The target is a bacterial phosphoribosylformylglycinamidine synthase, an enzyme of purine biosynthesis, or possibly a single domain of it.

Target sequence: MQWKIEIGYKQNATDSMGEGIKKDIEDLNISGVEYVKTMQLYILEGELTEEDLENICLNLLTDSVTQYYEYKGTDHHKDDLGAWMIEVLYKHGVTDAVGDSTAKGIKDLGINKPVSAKTGKRIIIKGQLSENEIELICRRLLANEVIQNYTIKKISAI

The site spans helices, strands and loops, mixing nonpolar side chains with polar and charged ones. The binder is a 65-residue minibinder that meets it with its first two helices and the loop between them.

Starting binder: SRDERREDLFVLGDYVPQAEQSLRTGRVTRATVLIVRDLAEFFADDGAVADQLRRLAERLERALQ

The two are predicted to dock like this:
């Protein structure tokens, strides 16, 4: 059984990674970015209950004052219509040290089930950007293609 | 493997800024502390990187309260 946990910053909190990416894009002489938002992704494999997932999210993975989490597939990107969505994950067979630490943290909560964890990031870029510009951003700023894969989608209403 | 470890240095660019943001807000998660400590062990062969990560982990641990 697999769970995809998505963690983002609330509107009243600063997304410093997003702000840094926006600045880095501008340093590539790419203009037209309105905003950049980031999310942490945790992909858990194991026989976890919703009670386990609430415990993991609240007591291990998130700061409930500045962040929100989601694992039931609720779409939190309705205000991002027309933005580019990039997800970056490690390639199959590549060691995910952050994921391994996460699995240890889950055990430390008293959840003594076999669990593996993979991690990644989601980047939302709103702006007047061509596909070529988005590809350049991914290759230069967001992913190391030796060890990571990325996907690019445009957020649409349908 | 040692080859994968060298490529894993890019994880620092993803995780260290997030950890530093949590220090600025004073709101540190248990995962952040654990991850940074384990990364310091993972990169132990690079003394400069490991020392930076250990110092960051200590700051994070103090802020976790």
């Amino acid at each position: 059984m697999q769970w995809k946990i998505e963690i983002g910053y609330k509107q009243n909190a600063t997304d410093s990674m997003g702000e840094g990416i926006k600045k880095d894009i501008e340093d590539l002489n790419i203009s037209g970015v309105e905003y950049v938002k980031t999310m942490q992704l945790y992909i858990l494999e194991g026989e976890l209950t919703e009670e386990d997932l609430e415990n993991i999210c609240l007591n291990l993975l998130t700061d409930s004052v500045t962040q929100y989490y989601e694992y039931k597939g609720t779409d939190h990107h309705k205000d991002d219509l027309g933005a580019w969505m990039i997800e970056v994950l490690y390639k199959h067979g590549v060691t995910d040290a952050v994921g391994d630490s996460t699995a240890k943290g889950i055990k430390d909560l008293g959840i003594n089930k076999p669990v593996s964890a993979k991690t990644g990031k989601r980047i939302i870029i709103k702006g007047q950007l061509s596909e070529n510009e988005i590809e350049l951003i991914c290759r230069r700023l967001l992913a190391n293609e030796v060890i990571q894969n990325y996907t690019i989608k445009k957020i649409s209403a349908i | 493997s040692r080859d994968e470890r060298r490529e894993d240095l890019f994880v620092l660019g993803d995780y260290v800024p997030q950890a530093e943001q949590s220090l600025r807000t004073g709101r540190v998660t248990r995962a952040t502390v654990l991850i940074v400590r384990d990364l310091a062990e993972f990169f132990a062969d690079d003394g400069a990187v490991a020392d930076q990560l250990r110092r960051l982990a200590e700051r994070l641990e103090r802020a976790l309260q």

All structures here are modeled, and every effect on binding is a prediction drawn from them, not a measurement. Each trial modifies the parent, the best binder so far.

## Trial 1: position 31

The binder's second helix takes leucine in place of Ala31, which touches target Leu60 and Leu61 and shares a backbone hydrogen bond with Leu60. Predicted summary: an improvement, so leucine is kept.

The pose shifts. Leu31 retains that bond and packs against target Tyr42, Leu60, Ser101 and Thr102, probably filling space that alanine leaves empty.

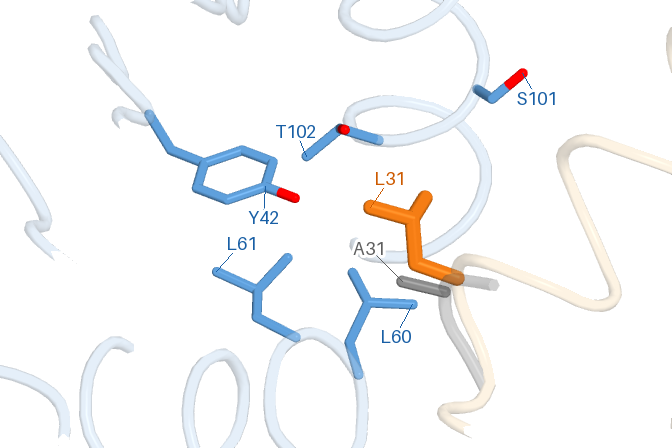
Leucine in place of Ala31 near target Tyr42, Leu60 and Thr102, with the old side chain gray, the new one orange and target residues blue. Dashes in these pictures mark polar contacts in a single prediction; the discussion ignores those that don't recur across predictions.

## Trial 2: position 27

The loop takes glutamine in place of Arg27, which lies against target Asp63 and Val65. With this substitution, the binder is predicted to match the parent, and arginine stays.

Gln27 hydrogen-bonds to the backbone of target Thr14 and touches Thr66, apparently an even exchange.

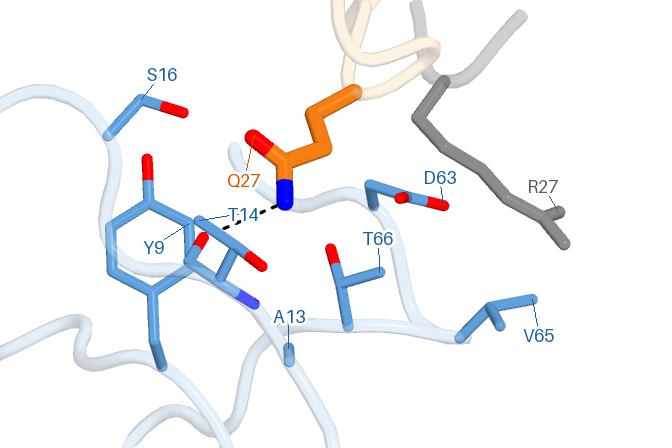
Glutamine in place of Arg27, with target Thr14, Asp63, Val65 and Thr66.

## Trial 3: position 31

This trial puts glutamine in place of Leu31, which nestles among target Tyr42, Leu60, Ser101 and Thr102. The modeled interface is plausibly far less stable, and leucine stays.

The pose moves, and Gln31 hydrogen-bonds to target Thr102 while touching Leu60 and Leu61. That bond likely cannot repay the cost of stripping water from an amide in a largely nonpolar pocket.

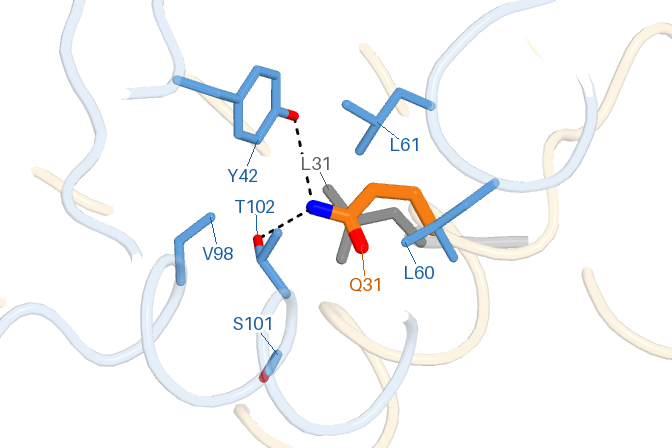
Glutamine in place of Leu31, with target Tyr42, Leu60, Leu61 and Thr102.

## Trial 4: position 35

The second helix takes valine in place of Ile35, which rests on target Val98. Predicted summary: an improvement, and valine carries forward.

Val35 keeps that contact, while binder Phe10, Val11 and Gln21 now reach target Tyr90, Ala97 and Ser16, respectively. A smaller side chain that is still nonpolar may let the first helix settle closer.

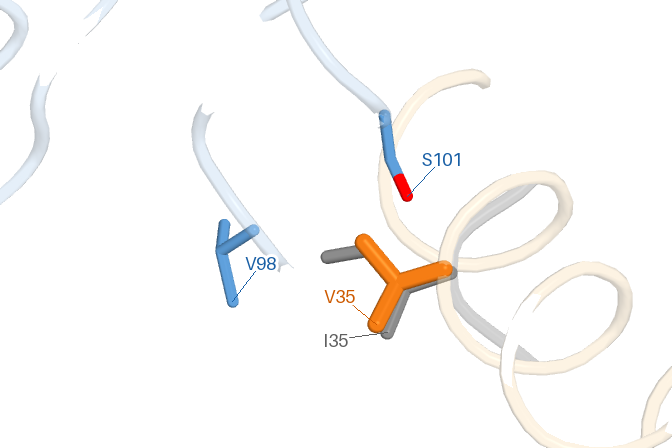
Valine in place of Ile35, beside target Val98 and Ser101.

## Trial 5: positions 10 and 31

The binder takes tyrosine in place of Phe10 and glutamine in place of Leu31. Phe10, in the first helix, packs against target Tyr90, Asn144, Ile147 and Gln148, while Leu31 occupies the pocket by Tyr42. The resulting binder is predicted to fall far below the parent, so neither is kept.

Tyr10 retains only target Ile147, and Gln31 hydrogen-bonds to Tyr42 and Thr102. Glutamine alone brings a large predicted loss in trial 3, so tyrosine's share is unknown.

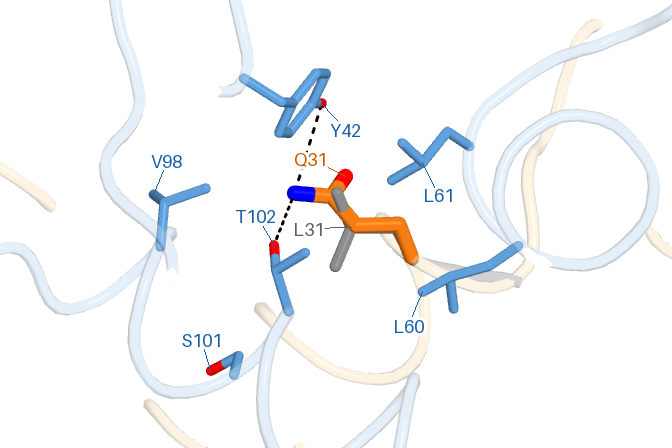
Glutamine in place of Leu31, with target Tyr42, Leu60 and Thr102.

## Trial 6: position 35

This trial puts asparagine in place of Val35, which sits against target Val98. The interface is predicted to be much less stable, and valine stays.

No reliable pose emerges, so the new contacts are unknown. A polar amide probably suits Val98 less well than either valine or isoleucine does.

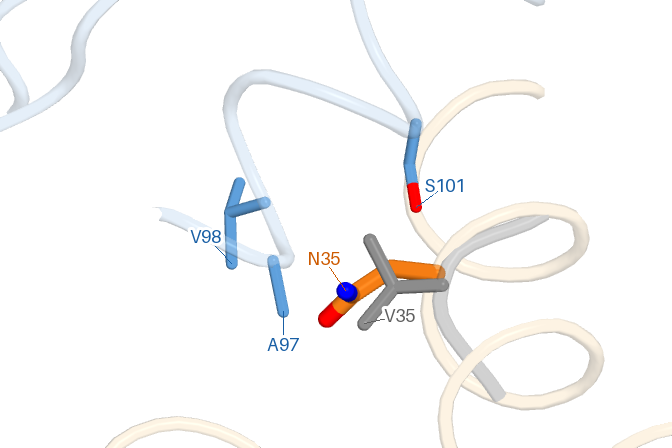
Asparagine in place of Val35, with target Ala97, Val98 and Ser101.

## Trial 7: position 30

The second helix takes lysine in place of Arg30, which leans on target Leu60. Predicted summary: a neutral change, leaving the parent as it is.

Lys30 touches Leu60 too, suggesting that this contact does not require arginine's particular head group.

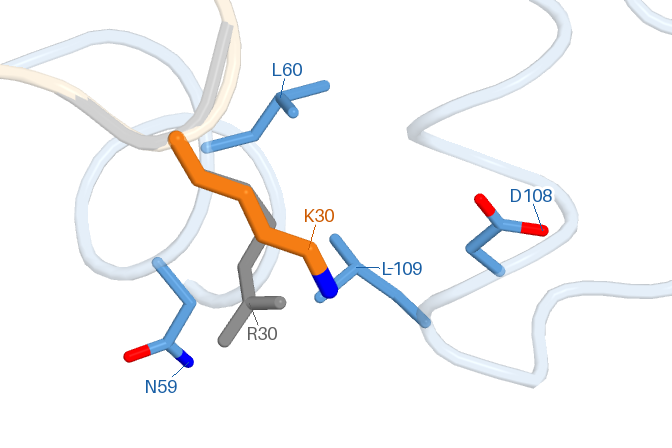
Lysine in place of Arg30, near target Leu60 and Asp108.

## Trial 8: position 21

The first helix takes tyrosine in place of Gln21, which touches and hydrogen-bonds to target Ser16. With tyrosine, the binder is predicted to underperform the parent, so glutamine stays.

Tyr21 touches Ser16 without the hydrogen bond, and binder Phe10 and Val11 lose target Tyr90 and Ala97. The ring may both sacrifice a polar match and nudge the helix.

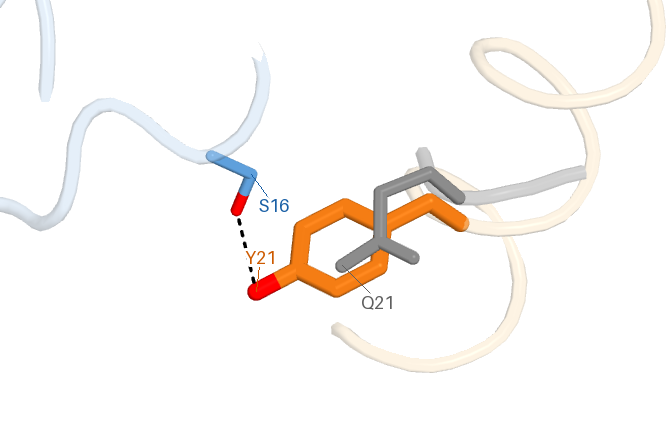
Tyrosine in place of Gln21, beside target Ser16.

## Trial 9: positions 10 and 34

The binder takes threonine in place of Phe10 and serine in place of Leu34. Phe10 contacts target Tyr90, Asn144, Ile147 and Gln148, while Leu34, in the second helix, only grazes Leu60, Ser101, Gly105 and Asp108. The modeled interface is plausibly far less stable, and both substitutions are dropped.

Thr10 hydrogen-bonds to target Asn144 and touches Ile147, while Ser34 just brushes Ser101. Lost nonpolar surface is a likely cause, but the two effects cannot be separated.

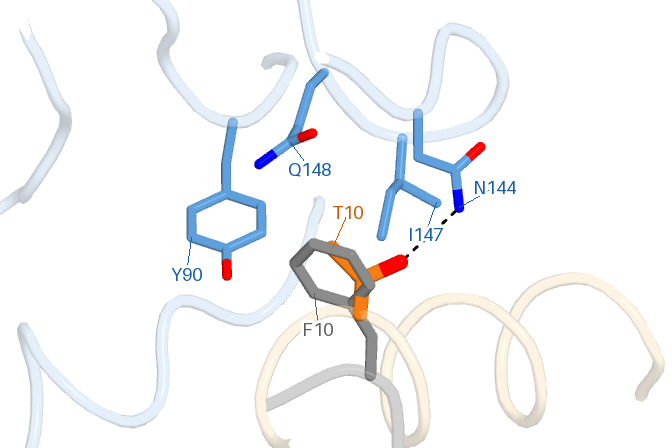
Threonine in place of Phe10, with target Tyr90, Asn144, Ile147 and Gln148.

## Trial 10: positions 25 and 27

This trial combines aspartate in place of Thr25 with glutamine in place of Arg27. Thr25, in the first helix, has no lasting target contact, while Arg27 now touches target Thr66 and forms a salt bridge with Asp63. Predicted summary: an improvement, and both enter the parent.

Asp25 hydrogen-bonds to target Ser16, and Gln27 bonds to the Thr14 backbone while touching Tyr9 and Thr66. Glutamine alone is neutral on an earlier parent, which hints at aspartate or the pairing, but aspartate is never tested alone.

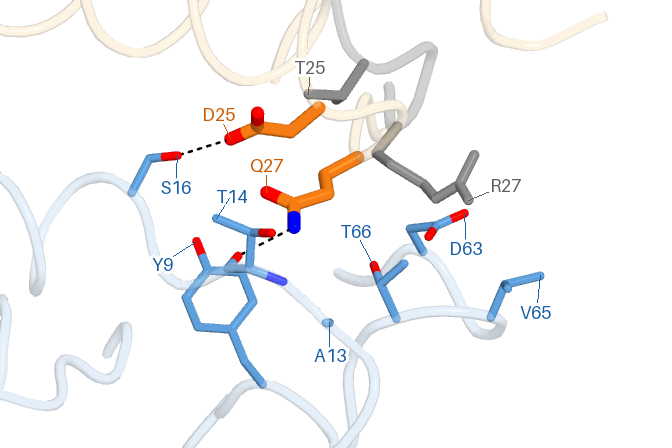
Aspartate in place of Thr25 and glutamine in place of Arg27, with target Tyr9, Thr14, Ser16, Asp63 and Thr66.

## Trial 11: position 29

The loop takes valine in place of Thr29, which lies along target Leu61, Thr62 and Asp63. The binder is expected to perform about as well as the parent, and threonine stays.

Val29 has the same neighbors, so the shared branched shape probably matters more than the hydroxyl.

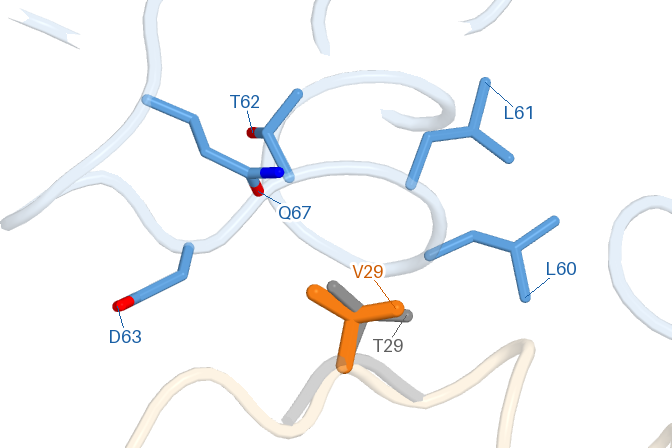
Valine in place of Thr29, with target Leu61, Thr62 and Asp63.

## Trial 12: position 3

The first helix takes arginine in place of Asp3, which has no consistent target contact. The modeled interface is plausibly as stable as before, and aspartate stays.

Arg3 touches target Thr95 and forms a salt bridge with Asp100. Near the binder's tip, competition from water may leave such a pairing with little net value.

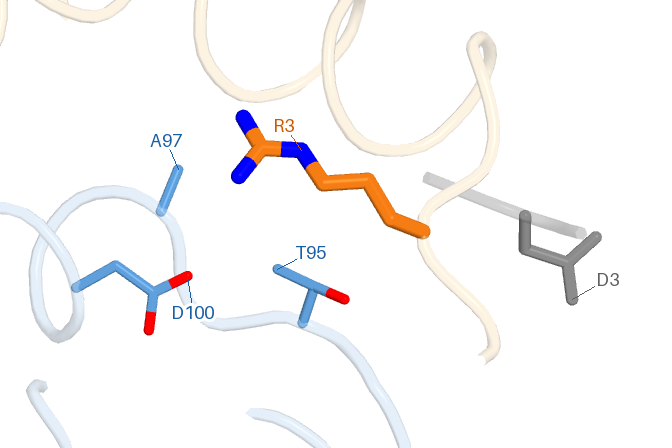
Arginine in place of Asp3, with the old binder overlaid on the new pose, near target Thr95 and Asp100.

## Trial 13: position 22

The first helix takes leucine in place of Ser22, which makes no persistent contact with the target. Predicted summary: a neutral change, which is not adopted.

Leu22 only skims target Tyr9, probably burying too little surface to matter.

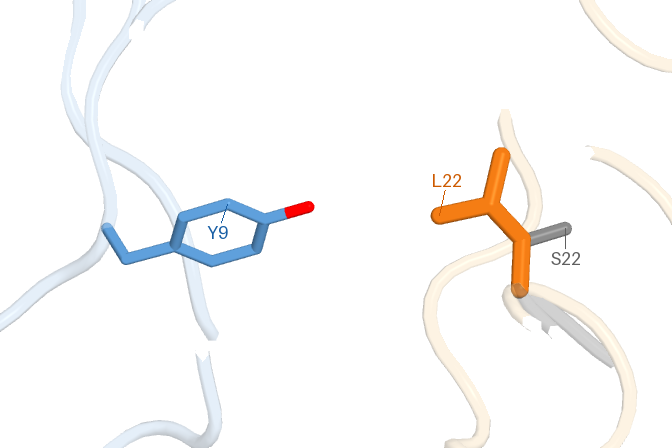
Leucine in place of Ser22, near target Tyr9.

## Trial 14: position 8

The first helix takes leucine in place of Asp8, which makes glancing contact with target Ala97. With this substitution, the binder is predicted to outperform the parent and replaces it.

Leu8 packs against Ala97, whose methyl group likely suits a hydrocarbon neighbor better than a carboxylate.

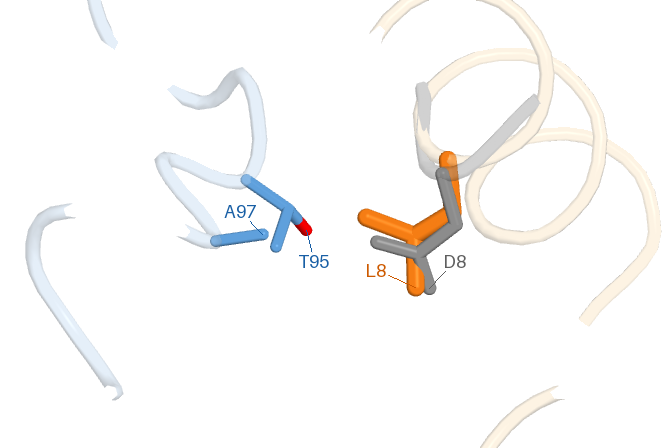
Leucine in place of Asp8, with target Thr95 and Ala97.

## Trial 15: position 31

This trial puts phenylalanine in place of Leu31, which sits among target Tyr42, Leu60, Ser101 and Thr102. The modeled interface is plausibly far less stable, and leucine stays.

Phe31 keeps those neighbors and adds target Leu61 and Val98. However, binder Glu7 loses a hydrogen bond to target Thr95, and binder Phe10 and Val11 lose Gln148 and Ala97. The ring may overfill the pocket and displace the first helix.

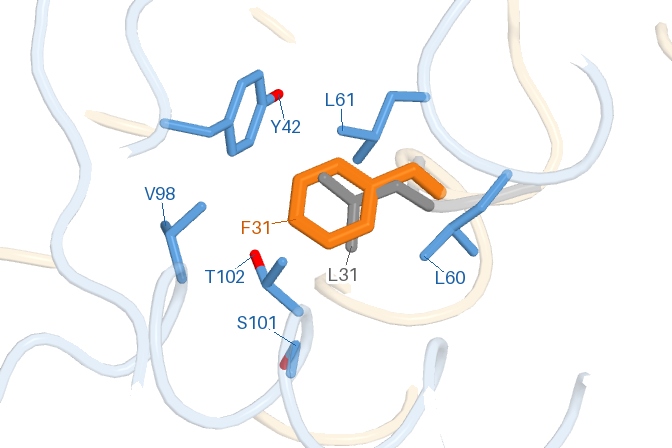
Phenylalanine in place of Leu31, with target Tyr42, Leu60, Leu61, Val98 and Thr102.

## Trial 16: position 30

The binder takes tyrosine in place of Arg30, which rests on target Leu60. Predicted summary: a neutral change, and arginine stays.

Tyr30 keeps Leu60 and hydrogen-bonds to target Asp108. The added bond brings no clear gain, and the contacts do not show why.

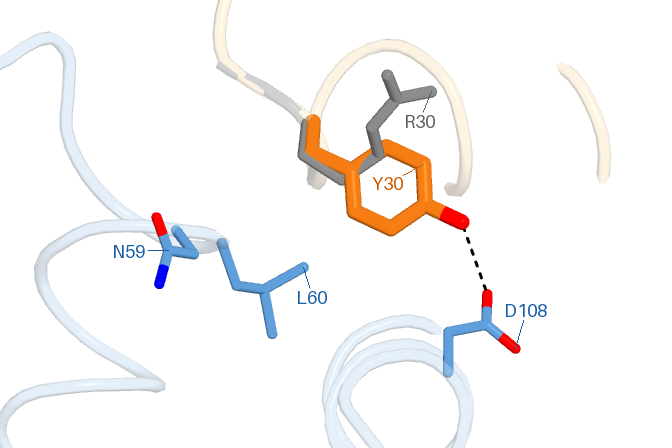
Tyrosine in place of Arg30, with target Leu60 and Asp108.

## The resulting binder

The best design comes from trial 14 and carries Leu8, Asp25, Gln27, Leu31 and Val35. It is predicted to bind far better than the starting design, with a confidently modeled interface.

Final binder: SRDERRELLFVLGDYVPQAEQSLRDGQVTRLTVLVVRDLAEFFADDGAVADQLRRLAERLERALQ

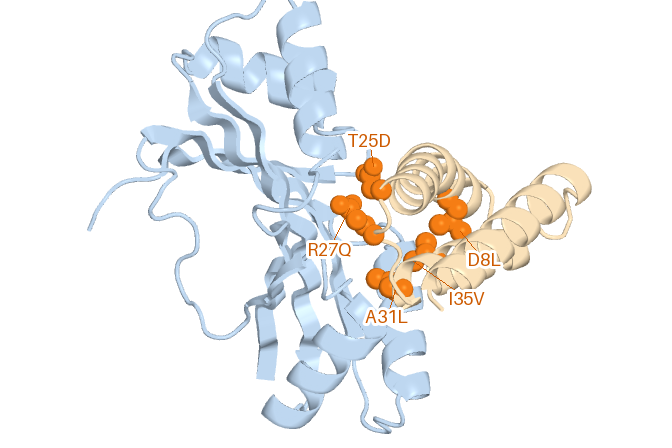
The whole final complex, with the target pale blue, the binder pale orange and side chains that differ from the start as orange spheres.

## What the target wants

The predictions favor nonpolar side chains of the right size: leucine at binder position 31 between target Tyr42, Leu60 and Thr102, valine at 35 against Val98, and leucine at 8 against Ala97. Binder Phe10 packs broadly around target Tyr90 and Ile147, though it is never varied alone.

Around these, the models favor glutamine at 21 and the Asp25 and Gln27 pair, hydrogen-bonding to target Ser16 and the Thr14 backbone. Binder Glu7 bonds to target Thr95, and binder Asp38 to target Ser101 and Lys104, but neither is tested. Positions 3, 22, 29 and 30 tolerate the substitutions tried.

The predictions argue against polar amides at 31 and 35 and aromatic rings at 21 and 31. In these models, an extra hydrogen bond or salt bridge is no guarantee of tighter binding.